The target was an EthD family reductase from an unclassified member of the Cyanobacteriota, possibly a single domain of it.

Target sequence: MTVSFFAIYKVPADKAVFDAHYFGTHRQLAQAIPGLLDYRINRVVASQMGESDLHMIVELVFESHSALKAAMASPQAKVAAQDVLKFGGEVVRFYVTEPASGPVI

Starting nanobody, numbered sequentially along the chain: QVQLVESGGGLVQAGGSLRLSCAASGRTSSIGWMGWFRQAPGKEREFVAAIWWLLDSTYYADSVKGRFTISRDNAKNTVYLQMNSLKPEDTAVYYCAAASDRSGGIGPRDFQYWGQGTQVTVSS

Every structure and effect described here was computed, with outcomes judged from the modelled interface rather than measured.

Round 1 made the swaps L55→E + R102→G in the nanobody, and the predicted effect was negative. L55, in CDR2, had rested against the target's F5, L68 and M72, while R102, in CDR3, had no stable partner. The variant could not be placed confidently on the target. A likely reason was the cost of burying a charged glutamate among hydrophobic side chains.

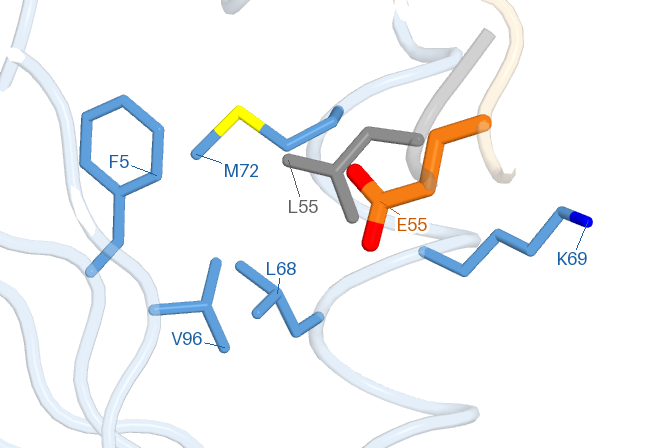
L55→E overlaid on the earlier pose near F5, L68 and M72, with the old side chain gray, the new one orange and target residues blue. Here and below, any dashes link polar atoms that lie close in one sampled model; the text follows the consensus of the predictions, so the two can differ.

In round 2, S57→R + D110→N + F111→Y gave a design predicted to bind more weakly. Of these positions, only D110 in CDR3 had engaged the target, through a salt bridge to its R93. No reliable pose emerged. Asparagine resembles aspartate in shape but lacks its charge, so losing that pairing may have contributed.

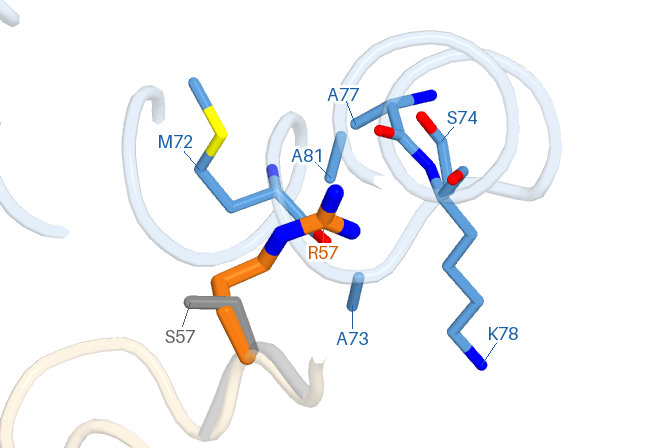
S57→R overlaid on the earlier pose near the target's M72, A77 and K78.

Round 3 combined L54→Y + L55→E in CDR2, with a negative predicted effect. L54 had lain against the target's V96, beside the hydrophobic patch covered by L55. The binding position became uncertain. The glutamate shared with round 1 was the natural suspect, leaving the tyrosine hard to judge.

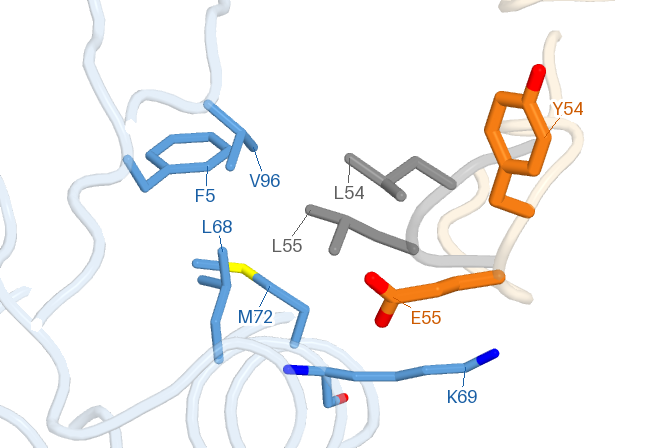
L54→Y + L55→E overlaid on the earlier pose near the target's F5, L68, M72 and V96.

With W33→F + Y59→I + D110→W, round 4 was predicted to bind more weakly. W33 in CDR1 and Y59 in CDR2 had both met the target's F94, and Y59 also reached its A81. The swaps shrank both side chains and removed the charge facing the target's R93. The pose was unreliable, and any of these changes could have been responsible.

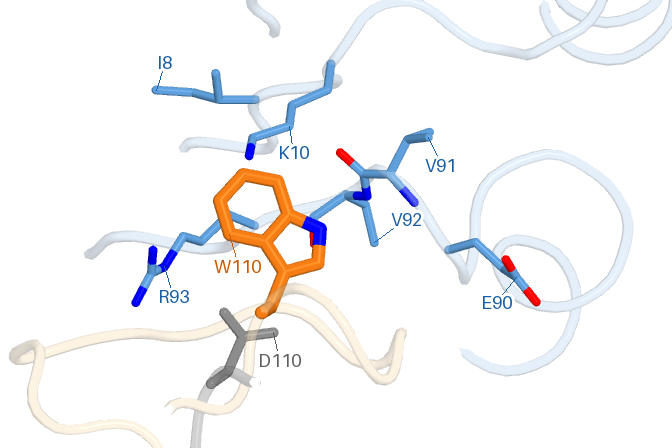
D110→W near the target's E90, V92 and R93.

For L55→T + T58→F in round 5, the predicted effect was negative. T58 in CDR2 had only grazed the target's Q82, and the variant found no convincing placement. Threonine is shorter and more polar than leucine, so it probably covered the target's F5, L68 and M72 poorly, although the bulky phenylalanine could also have interfered.

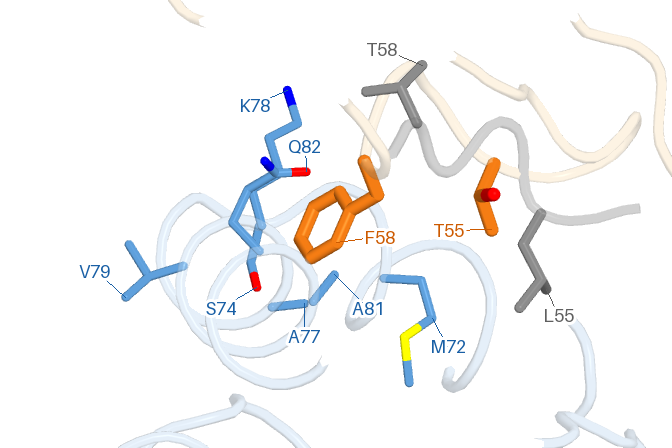
L55→T + T58→F overlaid on the earlier pose near the target's M72, A81 and Q82.

Round 6 introduced L54→Y + S57→T + G107→L and was predicted to bind more tightly. Y54 kept the contact with the target's V96 and added a hydrogen bond to its H65, which a leucine side chain cannot make. T57 brushed the target's M72. In CDR3, L107 settled against the target's G89 and E90 where glycine had made no lasting contact, and I106 reached the target's L85. These gains apparently outweighed the loss of a backbone hydrogen bond between G104 and the target's F94. All three swaps were carried forward as the current lead.

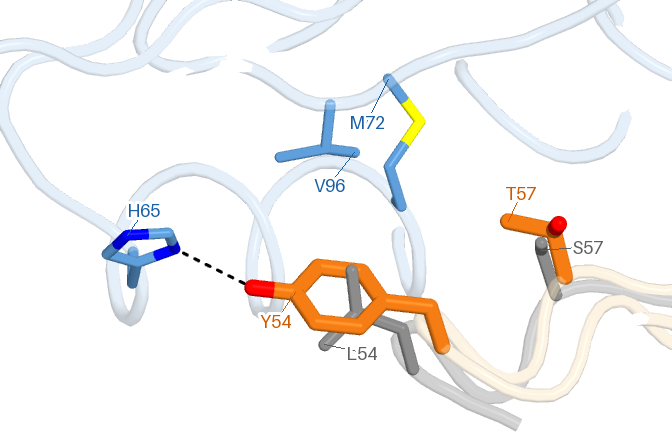
L54→Y + S57→T with the target's H65, M72 and V96.

Round 7 added T58→I + R102→I + G104→E, and the predicted effect was strongly negative. T58 and R102 had no consistent partners, while G104 lightly touched the target's strand at V92, R93 and F94. No trustworthy pose remained. Glycine may have allowed a close approach that left no room for glutamate.

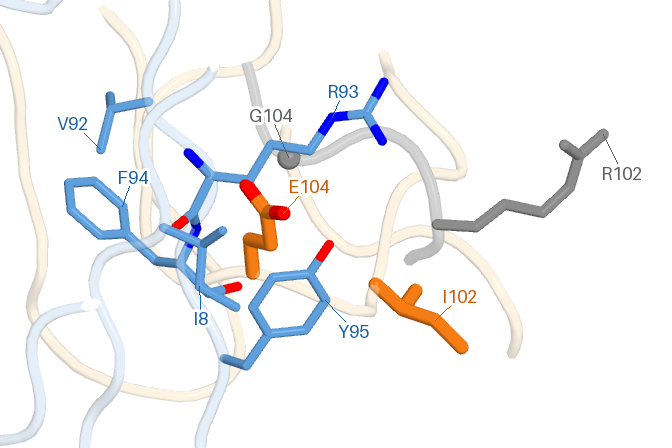
G104→E + R102→I overlaid on the earlier pose near the target's V92, R93 and F94.

The round 8 variant, Y59→R + R109→V, was predicted to bind much more weakly. In the current lead, Y59 lay against the target's A81, L85 and F94. R109 in CDR3 formed a salt bridge with the target's E90 and a hydrogen bond to its backbone. Putting charge on a nonpolar surface while removing it from a polar pairing could explain why the pose became uncertain.

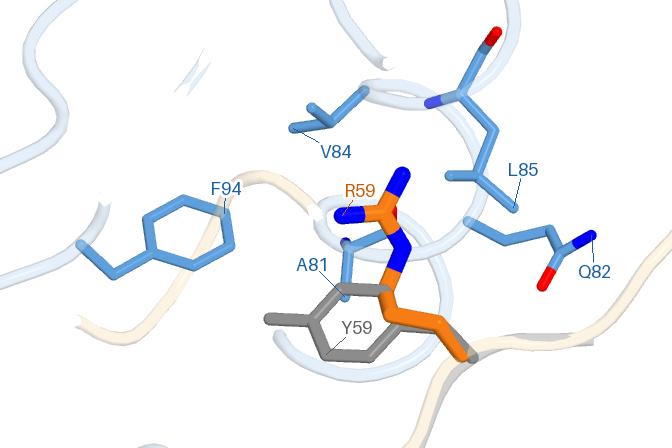
Y59→R overlaid on the earlier pose near the target's A81, L85 and F94.

A strongly negative predicted effect followed D56→F + Y59→G + G104→Q in round 9. D56 in CDR2 had no regular contact to lose. Glycine at 59, however, removed the ring that covered the target's A81, L85 and F94, and glutamine added bulk beside the target's strand. Either might account for the lack of a dependable pose.

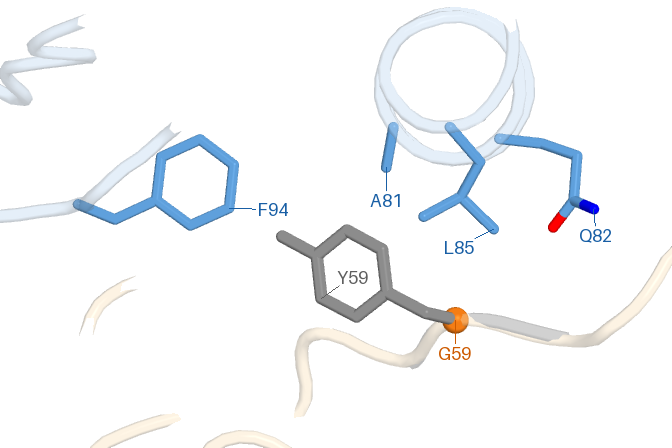
Y59→G overlaid on the earlier pose near the target's A81, L85 and F94.

Round 10 tried Y54→V + D56→H, and the design was predicted to bind far more weakly. Its placement was unreliable. Valine could not replace the tyrosine's hydrogen bond to the target's H65 and might have been too short to reach its V96. An indirect effect of H56 on the loop also remained possible.

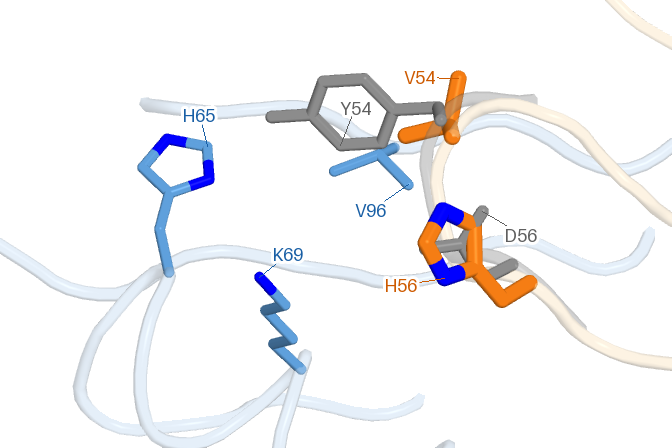
Y54→V + D56→H near the target's H65, K69 and V96.

In round 11, Y59→K + R102→Y + R109→Y had a large negative predicted effect. As in round 8, a positive charge replaced the ring facing the target's A81, L85 and F94, the arginine paired with its E90 was removed, and no clear pose resulted. Isoleucine, arginine, glycine and lysine at 59 had all appeared in weaker-ranked designs, suggesting a need for the aromatic ring, though none was tested alone.

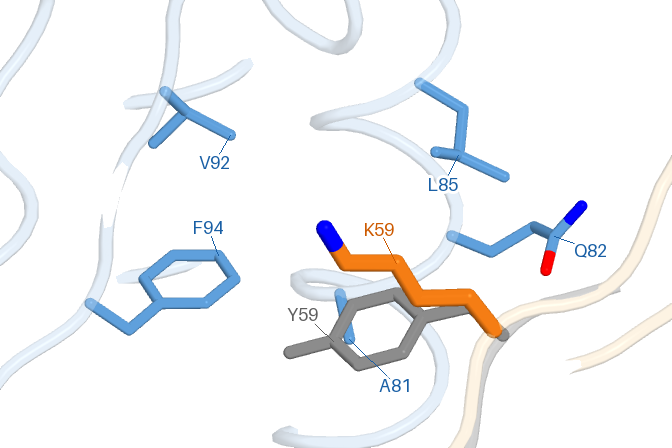
Y59→K overlaid on the earlier pose near the target's A81, L85 and F94.

Round 12 paired R102→G + G105→L in CDR3, and the predicted effect was positive. G105 had only skimmed the target's V92 and R93, whereas L105 nestled against its L85, G89, V92 and F94, plausibly filling a hydrophobic space. G102 came into light contact with the target's R93 and F94. Nearby, I106 traded the target's L85 for E90, and L107 left the target's G89. The pair joined the current lead. R102→G was evidently tolerable here, which strengthened the suspicion of L55→E in round 1.

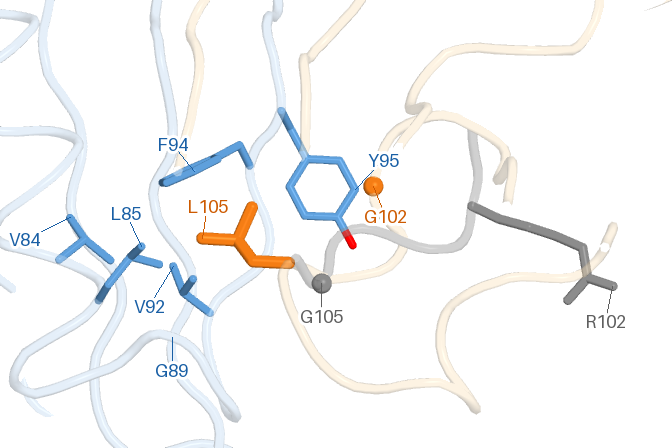
G105→L + R102→G with the target's L85, G89, V92 and F94.

After W52→I + L105→G in round 13, the nanobody was predicted to bind much more weakly. W52 in CDR2 had spread across the target's F5, F94, Y95 and V96, and L105 had covered the neighbouring patch. Shrinking both presumably stripped away too much hydrophobic contact, and the pose was no longer credible. Earlier leads had managed with G105, hinting that the isoleucine mattered.

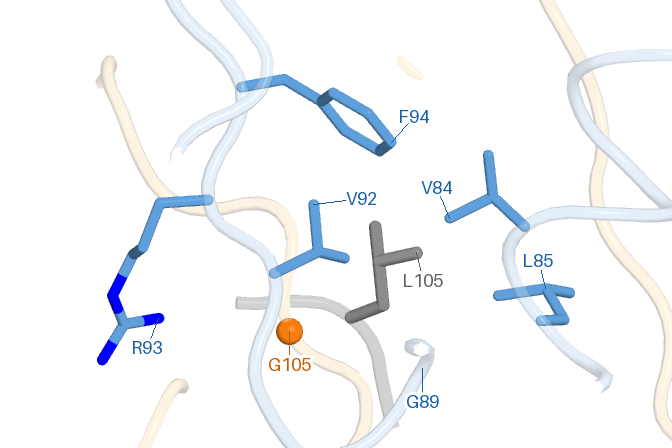
L105→G near the target's L85, G89, V92 and F94.

Round 14 made W52→F + F111→Y, giving a design predicted to bind more tightly. F52 stayed against the target's F5 and V96 but gave up its F94 and Y95, and L105 also lost the target's F94. Position 111 in CDR3 had no lasting contact before or after. The contacts did not explain the improvement, although position 52 remained aromatic, unlike in round 13. Both swaps entered the current lead.

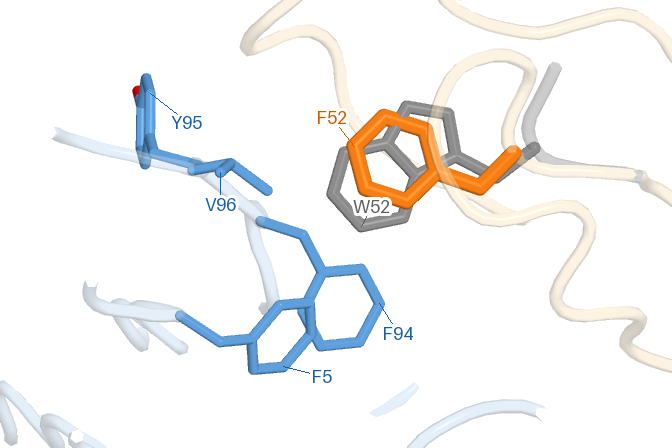
W52→F with the target's F5, F94, Y95 and V96.

For round 15, L55→E + D101→K, the predicted effect was strongly negative. L55 had by then been touching the target's F5, L68, K69, M72 and V96. E55 kept only K69 and M72, with no salt bridge to the lysine, while Y54 picked up the target's L68. Position 101 in CDR3 stayed out of the interface. Retreat from the hydrophobic patch was the likeliest cause, consistent with the earlier swaps at 55.

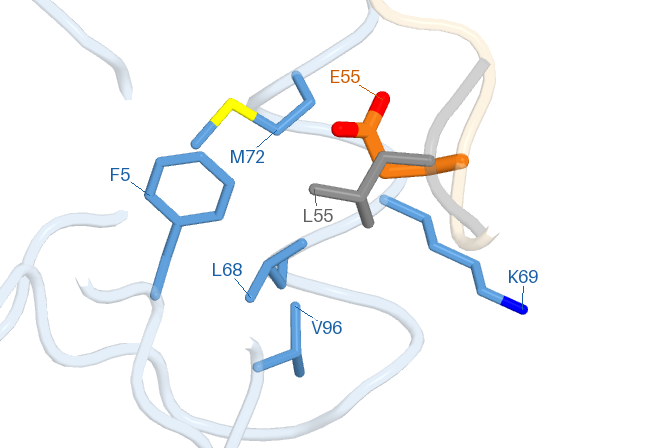
L55→E with the target's F5, L68, K69, M72 and V96.

Round 16 combined L55→E + A99→Q and was predicted to bind far more weakly. A99 in CDR3 had no steady partner, and the variant had no reliable pose. Replacing the leucine that faced the target's F5, L68 and M72 again seemed the probable cause.

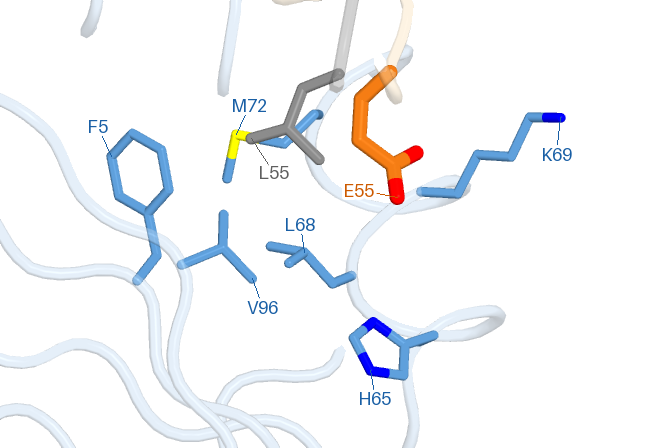
L55→E with the target's F5, L68, K69 and M72.

The best design came from round 14 and carried W52→F + L54→Y + S57→T + R102→G + G105→L + G107→L + F111→Y. It was predicted to bind far more tightly than the starting nanobody, with moderate confidence in its modelled interface.

Final sequence: QVQLVESGGGLVQAGGSLRLSCAASGRTSSIGWMGWFRQAPGKEREFVAAIFWYLDTTYYADSVKGRFTISRDNAKNTVYLQMNSLKPEDTAVYYCAAASDGSGLILPRDYQYWGQGTQVTVSS

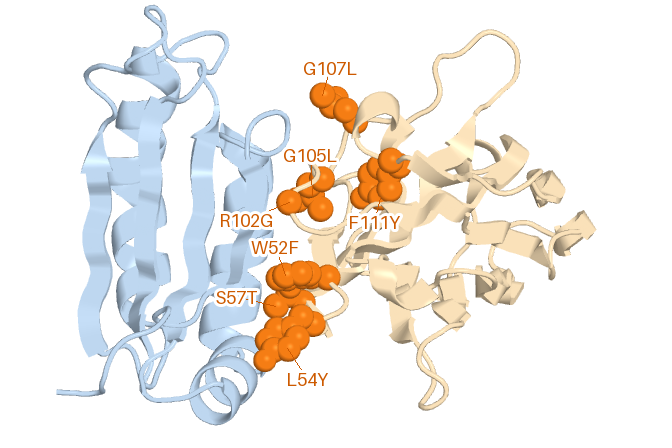
The final complex, with the target pale blue, the nanobody pale orange and side chains that differ from the start as orange spheres.

Against this target, the predictions favored hydrophobic coverage bordered by polar pairings. In CDR2, they favored an aromatic residue at 52 over the target's F5 and V96, leucine at 55 against its F5, L68 and M72, and tyrosine at 54 to reach its H65. Y59 covered the target's A81, L85 and F94, with W33 also meeting F94, while framework Y60 and K65 contacted its Q82. In CDR3, aliphatic side chains at 105 to 107 suited the target's L85, G89 and E90, and an acid at 110 complemented its R93.

The predictions argued against charged or small polar residues at 55, loss of the ring at 52 or 59, valine at 54, long side chains at 104, and removal of the charges at 109 and 110. Because every round combined swaps, each of these preferences remained an inference.